# A nanobody against an anti-sigma factor antagonist, mutation by mutation

## The starting design and how it sits

What is the target? It is an anti-sigma factor antagonist from a Gammaproteobacteria bacterium, possibly one domain of the full protein.

Target sequence: MNVSTEVNNTITVARLDGRLDAAAVRNYRDELKKTTEGLDKWMILNMENVDFIDSSGLGLIVSLVRNARENNADVAISNLSAQAQTLFELTRMTRIFSIYADENSALESLS

What is the binder? It is a nanobody of 113 residues, numbered sequentially along the chain rather than by an antibody scheme.

Starting design: DVQLVESGGGLVQPGGSLRLSCAASESNFKYNIMAWYRQGPGEQRELVAVIISEDTAGYADSVKGRFTISRDNAKNMVYLLMSNLRPEDTAVYYCNRIANKPWGQGTQVTVSS

Here is the predicted structure of the unmutated complex.
């Protein structure tokens, strides 16, 4: 998995590309956790190019939200695939996360 | 690559029960988010149940309260217990990892009086 990060009008956008699994957690957990500690208010996790997710990857997302909120910030998710959206709805993760159809709508709403 | 083998389908009367099984050949099975899908005649494949862990599962509204997904990580098995079956539950049922391909052969469930 690869991660690219940029700041757009004080909102940090992290774009995930590839498999969100145990290897991704091992490689990126510390970097992403550190990013949540330095947020102004919001990070957007763009998941458009995420083609696989397992329970380790979901655990990472939950931990990032928790860490951001402990630092008076938050994490939103954008661009879930239809299958991932259904997973989040059926498991009630939509109650935990701020979810947007795409990155631009997230940026507009959170600005 | 994961090989998935569905079984346990058959013909059942309305109100009946079936238990579907899915055997997986993957060594990392316990970390996989597993799901049951179904495809009725002329319909698109739809997700009906998903299991993240032994303790965390989700269900489509159409099957909630009637279907139970479970897993046995020691045996690399996923199960779907279907109760109070209705004619509209008639479909080929597939198990798979969430958002992943390829599909297995599936198992046919037919609910008919």
């Amino acid at each position: 998995m690869n991660v690219s990060t940029e700041v757009n009008n004080t909102i940090t956008v992290a774009r995930l590309d590839g498999r969100l699994d145990a290897a991704a957690v091992r490689n990126y957990r510390d970097e992403l956790k550190k990013t949540t500690e330095g947020l102004d208010k919001w990070m957007i996790l763009n998941m458009e190019n995420v083609d696989f997710i397992d329970s380790s990857g979901l655990g990472l997302i939950v931990s990032l939200v928790r860490n951001a909120r402990e630092n008076n910030a938050d994490v939103a998710i954008s661009n879930l695939s239809a299958q991932a959206q259904t997973l989040f709805e059926l498991t009630r993760m939509t109650r935990i996360f701020s979810i947007y159809a795409d990155e631009n709508s997230a940026l507009e709403s959170l600005s | 690559d994961v090989q998935l083998v569905e079984s346990g389908g058959g013909l059942v009367q309305p109100g009946g029960s079936l238990r579907l099984s899915c055997a997986a050949s993957e060594s990392n099975f316990k970390y996989n988010i597993m799901a049951w899908y179904r495809q009725g005649p002329g319909e698109q494949r739809e997700l009906v149940a998903v299991i993240i862990s032994e303790d965390t599962a989700g269900y489509a509204d159409s099957v909630k309260g009637r279907f139970t997904i479970s897993r046995d990580n020691a045996k690399n098995m996923v199960y779907l217990l279907m109760s109070n079956l209705r004619p509209e539950d008639t479909a080929v049922y597939y198990c798979n990892r969430i958002a992943n391909k390829p599909w297995g052969q599936g198992t046919q469930v037919t609910v008919s009086s």

How far can the results be trusted? Structures and outcomes alike are computed, not measured: they are predictions that rest on how a model scores the interface.

How does the starting design sit? In the model, all three CDRs meet a largely greasy patch of the target. In CDR1, the backbone of Y31 hydrogen-bonds to the target's S55, and I33 nestles among the target's I53, D54, S55, L58 and L87. In CDR2, V50 lies against L87 and L90, while I52 reaches S55, L58, L87 and T91. In CDR3, R97 rests on F52 but sits near R19, which is also positive, and A99 contacts Q83, partly through a backbone hydrogen bond. From the framework, L47 touches T86, and K64 lies close to R92, another pairing of like charges.

This design is the first parent. Each candidate below changes two residues of the current parent and replaces it only if it is predicted to be better.

## CDR1 and the neighbouring I52

What if K30, at the edge of CDR1, becomes proline and I52 in CDR2 becomes valine (K30P, I52V)? The pair is predicted to be neutral, and the parent stays as it was. Residue 30 only grazes the target's S55 before and after. V52 still meets S55 and L58 but no longer reaches L87 or T91, as might be expected of a smaller side chain that is just as greasy.

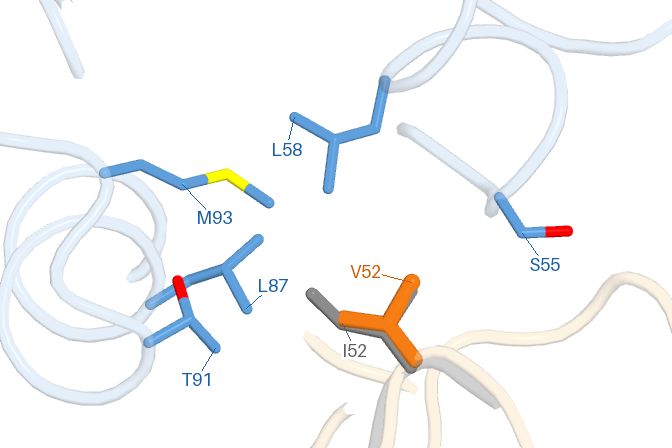
Close-up of I52V, with the old side chain in gray, the new one in orange and the target's S55, L58, L87, T91 and M93 in blue. Throughout, dashed lines are the polar contacts of just the one model drawn; the text goes by what most predictions agree on, which may be fewer bonds.

What if Y31 loses its hydroxyl and I33 becomes polar (Y31F, I33Q)? This candidate is far less likely to bind, by the model, and is dropped. The parent's Y31 holds S55 through its backbone, and I33 fills a mostly greasy pocket. With both changed, the model finds no pose it can trust, so no new contacts can be read. A likely reason is that glutamine's polar side chain suits the target's L58 and L87 poorly, though the pair doesn't isolate it.

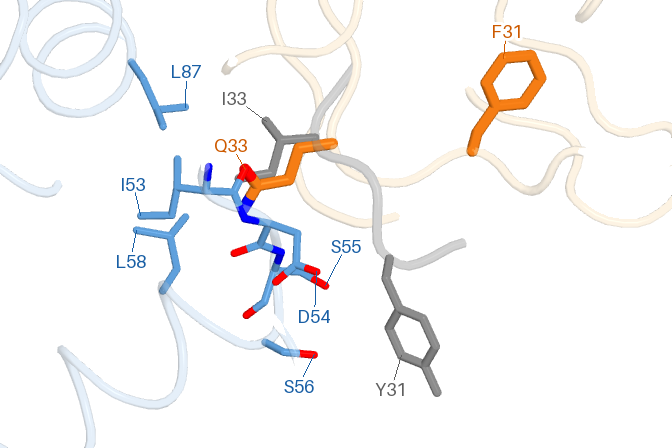
Close-up of I33Q and Y31F, the variant laid onto the earlier design's pose, with the target's I53, D54, S55, S56, L58 and L87.

Does a greasy residue at 30 go well with a shorter polar one at 33 (K30L, I33N)? By the score, the candidate is far inferior, and the parent is kept. K30 has little contact to lose, whereas I33 has a great deal. Again no dependable pose emerges. Asparagine is both smaller and more polar than isoleucine, which probably counts against it here, but L30 changes at the same time.

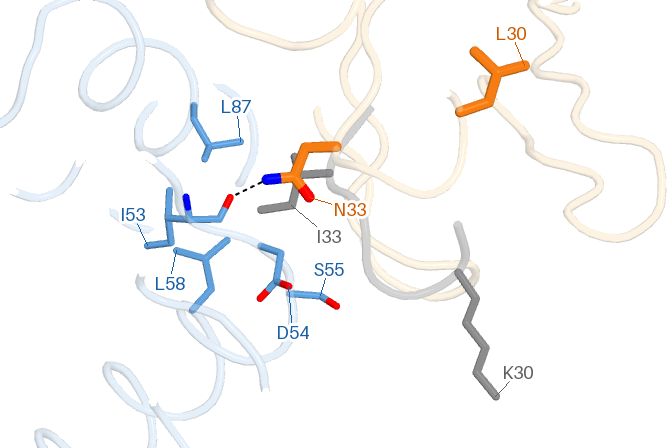
Close-up of I33N and K30L, with the target's I53, D54, S55, L58 and L87.

## The A57–Y59 stretch of CDR2, with I33 and I52

What do larger side chains do at two small positions in CDR2 (A57M, G58S)? The modelled interface deteriorates sharply, so neither mutation is carried forward. In the parent, A57 and G58 just brush the target's L90 and T91. The candidate has no reliable pose to compare. Both new side chains are bigger, so crowding is a reasonable guess, but the two effects can't be separated.

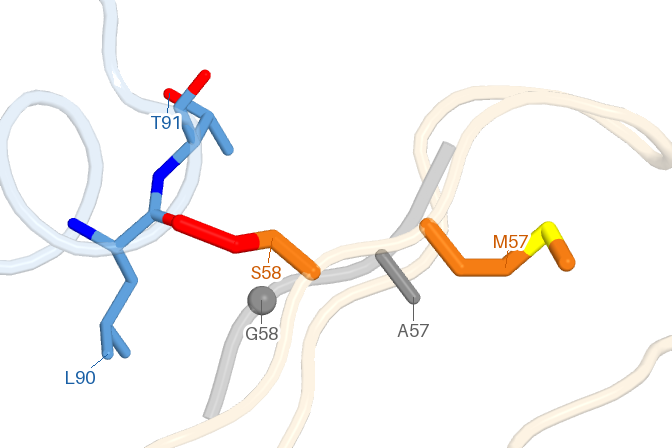
Close-up of G58S and A57M, with the target's L90 and T91.

Can I33 be exchanged for an acid while G58 becomes serine (I33E, G58S)? The combination is predicted to be strongly deleterious, and the parent remains. I33 sits against L58 and L87 and also beside the target's D54. A negative charge there would lose the greasy match and face another negative charge, a plausible cause of trouble. G58S may contribute too, and the pose is too uncertain to show how.

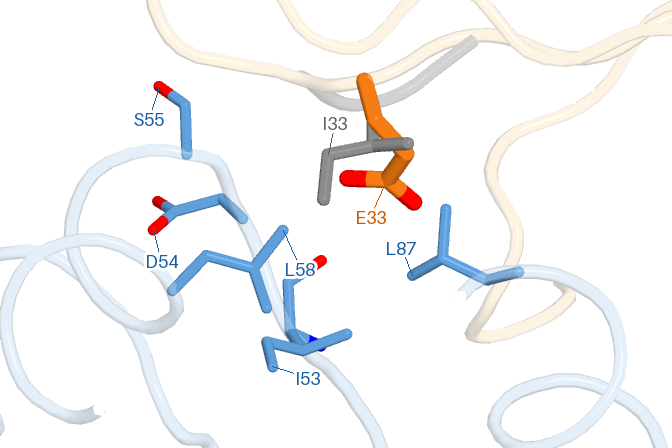
Close-up of I33E, the variant laid onto the earlier design's pose, with the target's I53, D54, S55, L58 and L87.

Is leucine as good as isoleucine at 52 when Y59 also becomes valine (I52L, Y59V)? No: the candidate is far less likely to bind, by the model, and is set aside. I52 spans S55, L58, L87 and T91, while Y59 only skims L90. Leucine is as greasy as isoleucine but branches at a different point, so shape may matter at 52. With no trustworthy pose and a second mutation present, that stays a guess.

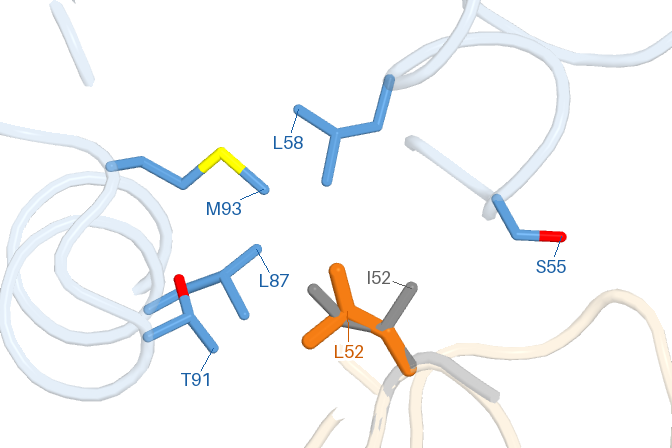
Close-up of I52L, with the target's S55, L58, L87, T91 and M93.

## The tip of CDR1, then G58 and Y59

What if the tip of CDR1 is made smaller and greasier (Y31L, N32A)? The modelled interface improves, and this candidate becomes the new parent, carrying both mutations forward. L31 keeps the backbone hydrogen bonds to the target's S55 that Y31 made. N32 had only a light touch on F52, and A32 has no steady contact. The listed contacts therefore don't explain the gain, and it belongs to the pair.

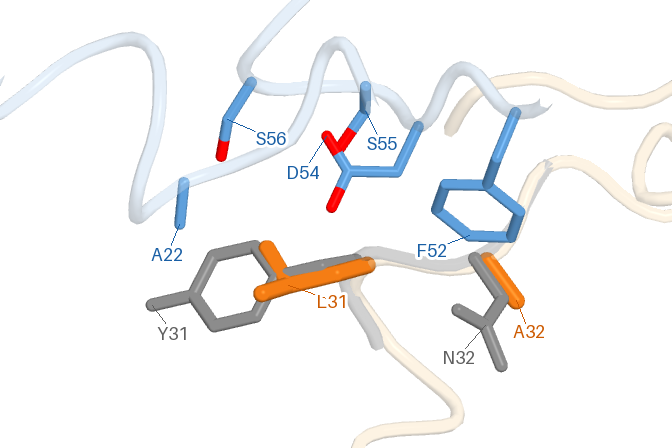
Close-up of Y31L and N32A, with the target's A22, F52, D54, S55 and S56.

Would two arginines find more to hold at the edge of CDR2 (G58R, Y59R)? The candidate is far inferior by the score, and the parent stands. R58 does gain contact with the target's L90 and T91, and R59 still grazes L90. In CDR3, I98 now meets L87 and the backbone of A99 bonds to Q83. But I52 loses both L58 and L87. The bulky arginines may push CDR2 away from its greasy contacts, at a cost the new ones don't repay.

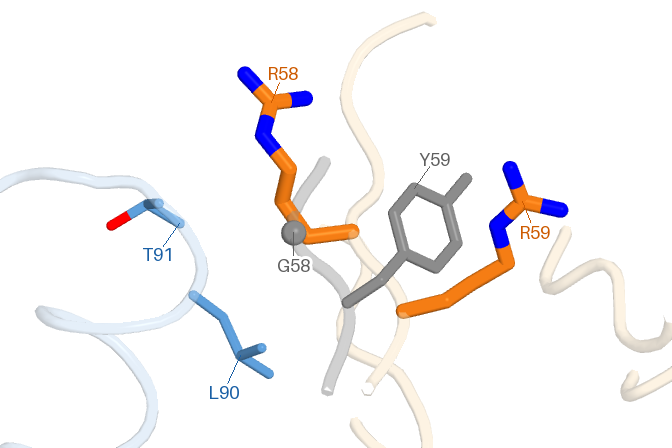
Close-up of G58R and Y59R, with the target's L90 and T91.

Can methionine stand in for L31 while G58 becomes an acid (L31M, G58D)? This candidate is predicted to be strongly deleterious, and both mutations are discarded. In the parent, L31 holds S55 through its backbone and G58 lightly touches L90 and T91. No reliable pose survives. Methionine is greasy like leucine, so the larger, charged aspartate in place of glycine is perhaps the likelier culprit, but nothing here isolates it.

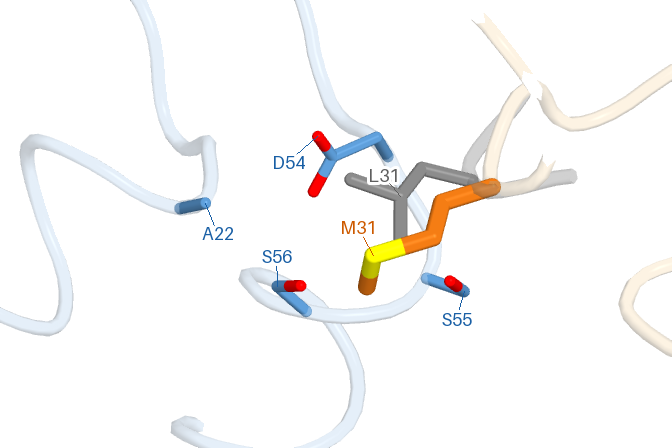
Close-up of L31M, the variant laid onto the earlier design's pose, with the target's A22, D54, S55 and S56.

## I52 and S53 in CDR2, with CDR3 and I33

What follows from an acid at 52 and an uncharged residue at 97 (I52D, R97Q)? The modelled interface deteriorates sharply, and the parent is unchanged. I52 lies against the target's L58, L87 and T91, whereas R97 has no steady contact in this parent. The candidate's pose can't be relied on. Placing a charge between two leucines is the more obvious fault, though R97Q may add to it.

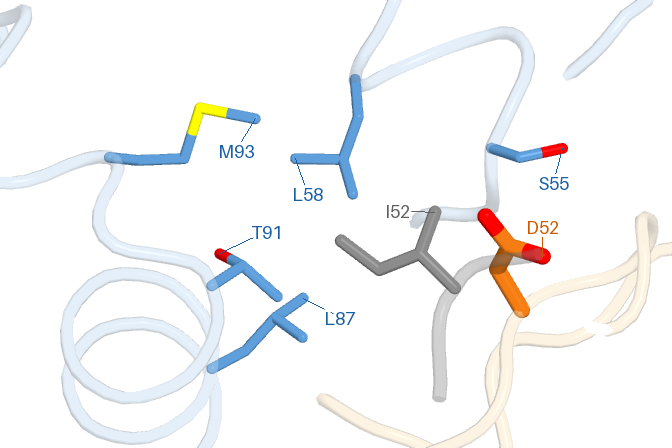
Close-up of I52D, with the target's S55, L58, L87, T91 and M93.

What if S53 becomes asparagine and A99 is trimmed to glycine (S53N, A99G)? The pair is predicted to be beneficial, and the parent now carries these two mutations as well as Y31L and N32A. Residue 53 has no steady target contact before or after. A99 leans on the target's F52, while G99 instead makes a backbone hydrogen bond to Q83. Glycine's small size may let the backbone come close, but the gain can't be assigned to either mutation alone.

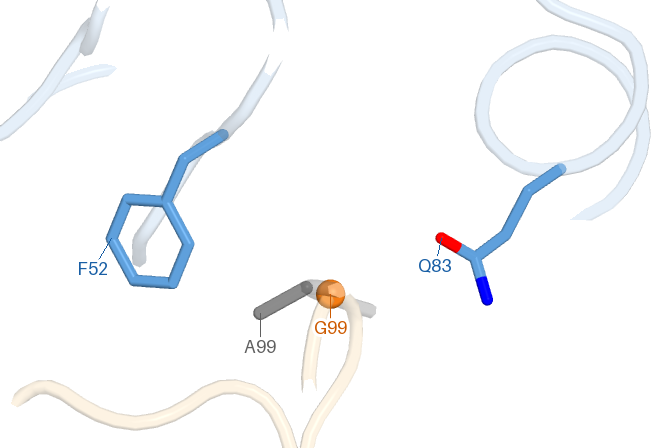
Close-up of A99G, with the target's F52 and Q83.

Does an aromatic residue suit position 33 when Y59 is also shortened (I33Y, Y59V)? It is far less likely to bind, by the model, and the parent holds. I33 now contacts the target's D54, S55 and L87, and Y59 just reaches L90. No clear pose is found. Tyrosine is larger than isoleucine and carries a hydroxyl, so it may simply not fit, although Y59V could share the blame.

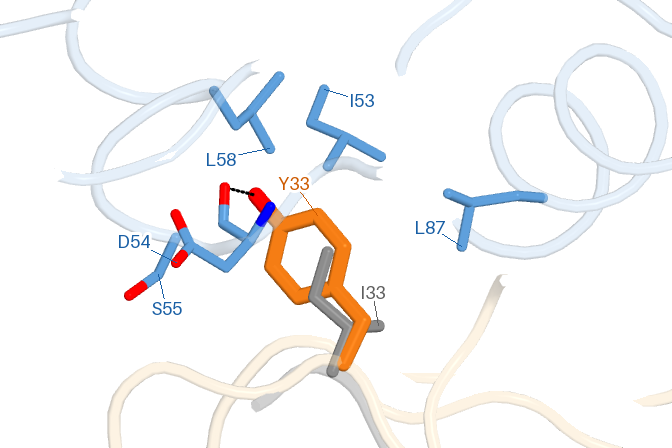
Close-up of I33Y, with the target's I53, D54, S55, L58 and L87.

## G58 and V50 in CDR2, with R97 and I98 in CDR3

Can valine at 58 and tyrosine at 97 add greasy contact (G58V, R97Y)? By the score, the result is far inferior, and neither is kept. V58 does settle against the target's L90, and Y97 still rests on F52. Elsewhere E26 gains a salt bridge with R19, L31 meets D54 and I33 reaches L58. In exchange, V50 loses L90, and I52 loses S55 and L58. Extra bulk at 58 may be displacing its CDR2 neighbours.

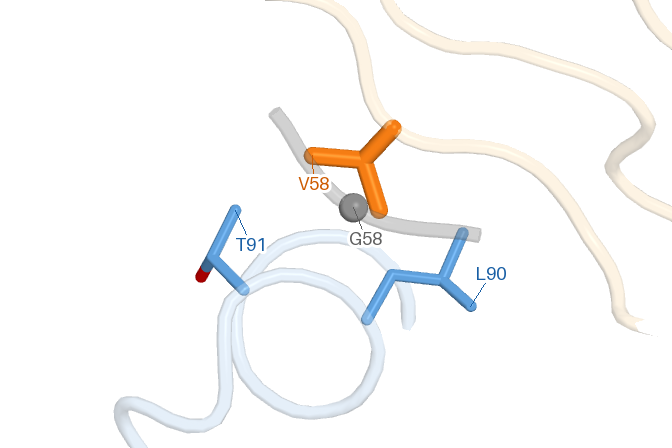
Close-up of G58V, with the target's L90 and T91.

What does one extra carbon at 50 do, alongside asparagine at 58 (V50I, G58N)? The candidate is predicted to be strongly deleterious, and the parent stays. V50 sits against the target's L87 and L90, next to the spot that G58 brushes. The model offers no firm pose. Both replacements are larger than what they replace, so a lack of room is a fair inference, without showing which one matters more.

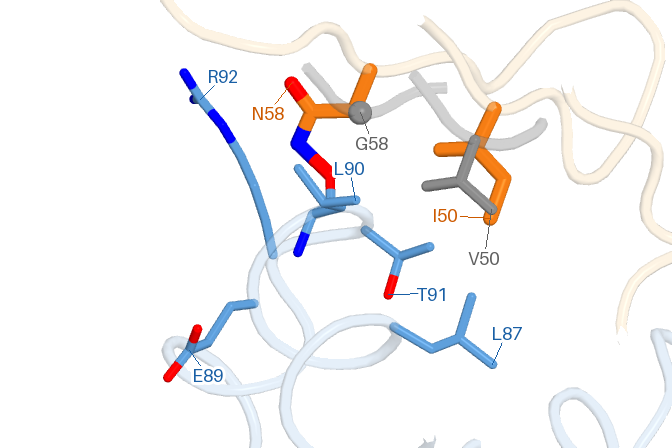
Close-up of V50I and G58N, with the target's L87, E89, L90, T91 and R92.

What if CDR3 swaps its arginine for an aromatic and gains a new arginine next door (R97Y, I98R)? The modelled interface deteriorates sharply, and both mutations are dropped. R97 rests on the target's F52, but Y97 only skims it. I98 leans on Q83, while R98 shifts to a light touch on F52. G99 also loses its backbone hydrogen bond to Q83. Replacing greasy I98 with a long, charged side chain may unsettle the loop, though R97Y acts at the same time.

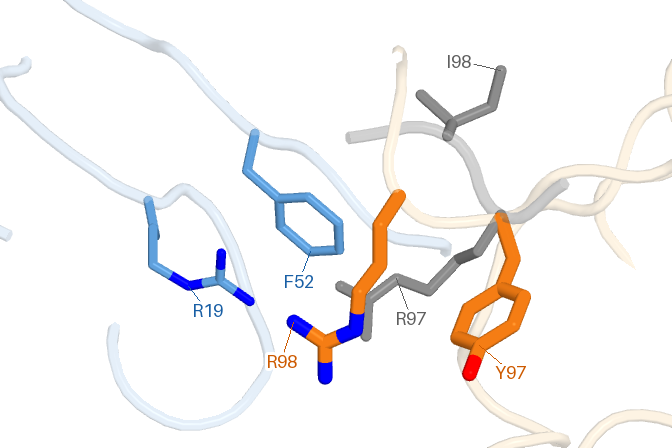
Close-up of I98R and R97Y, the old binder laid onto the new pose, with the target's R19 and F52.

## CDR1 again, with G58

Does tyrosine at 31 work in this parent, with valine at 33 (L31Y, I33V)? The candidate is far less likely to bind, by the model, and the parent is retained. Y31 keeps the backbone hydrogen bonds to the target's S55 and adds contact with D54. V33 still meets D54 and L87 but loses S55. The smaller valine may fill its pocket less well, yet so modest a change in contacts hardly accounts for so large a drop.

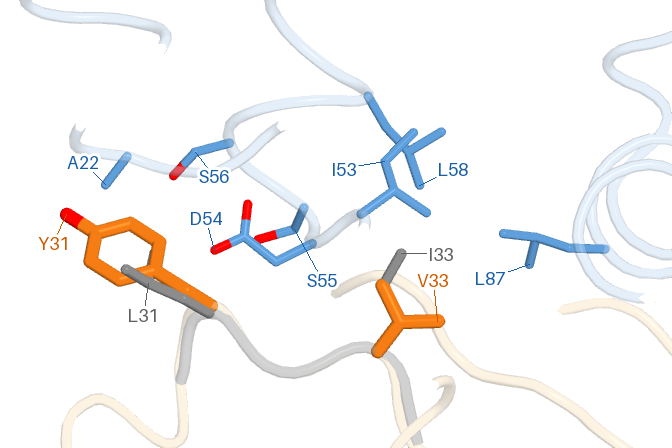
Close-up of I33V and L31Y, with the target's A22, I53, D54, S55, S56, L58 and L87.

What if L31 becomes serine and G58 becomes phenylalanine (L31S, G58F)? The pair is far inferior by the score, and the parent again survives. L31 bonds to S55 through its backbone, which serine could in principle also do, and G58 only grazes L90 and T91. No dependable pose remains. Phenylalanine is far bulkier than glycine, which is a likely problem, but the loss of greasy L31 may matter as well.

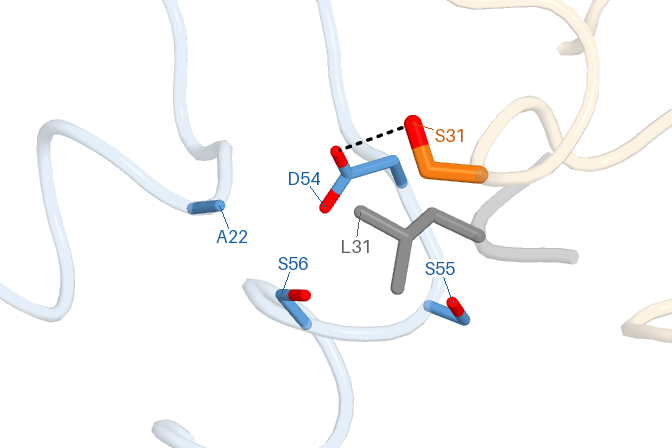
Close-up of L31S, with the target's A22, D54, S55 and S56.

## The best design and what this target wants

Which design comes out best? It is the starting nanobody with Y31L, N32A, S53N and A99G, and it is predicted to be far superior to the start. The model is moderately confident in its interface.

Final design: DVQLVESGGGLVQPGGSLRLSCAASESNFKLAIMAWYRQGPGEQRELVAVIINEDTAGYADSVKGRFTISRDNAKNMVYLLMSNLRPEDTAVYYCNRIGNKPWGQGTQVTVSS

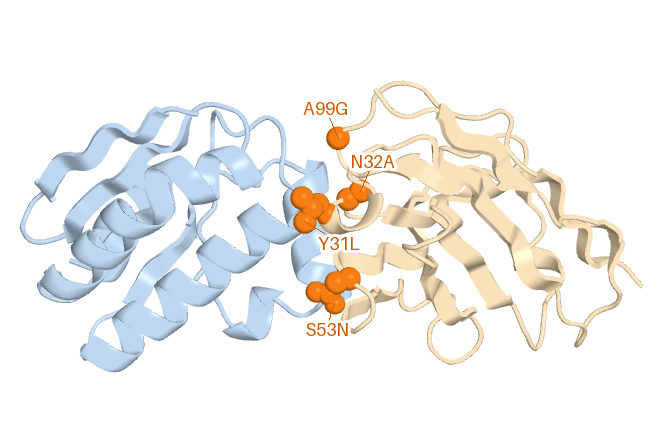
The whole final complex, with the target in pale blue, the binder in pale orange and the side chains that differ from the start as orange spheres.

Which positions carry the interface? The predictions favor a greasy core made by I33, V50 and I52, set against the target's L58, L87 and L90. At 33, isoleucine is preferred to every alternative tried, whether polar, acidic, aromatic or merely smaller. At 52, valine is tolerated alongside K30P, while leucine and aspartate appear only in failing pairs. At 50, only isoleucine is tried, and it does poorly together with G58N.

What does the tip of CDR1 need? Its backbone bonds to the target's S55, and leucine at 31, paired with A32, is favored over the original tyrosine. Methionine, serine and a return to tyrosine all score far worse, but always beside another mutation.

What about the edge of CDR2? Glycine at 58 looks best left alone: serine, arginine, aspartate, valine, asparagine and phenylalanine all appear in candidates that fall far behind. Each is larger than glycine and each has a partner mutation, so crowding is a strong suspicion rather than a proven cause. The evidence against changing A57 or Y59 is thinner, for the same reason.

And CDR3? The predictions favor R97 against the target's F52, I98 beside Q83, and a small glycine at 99 whose backbone bonds to Q83. Replacements at 97 and 98 do badly, though never alone. K64, close to the target's R92, is never tested, so whether easing that like-charge pairing would help remains open.

What should a designer avoid? The predictions advise against polar or charged side chains in the greasy core and added bulk at 58. They also warn that new contacts are no guarantee: both arginine and valine at 58 gain some, yet their candidates still rank far below the parent.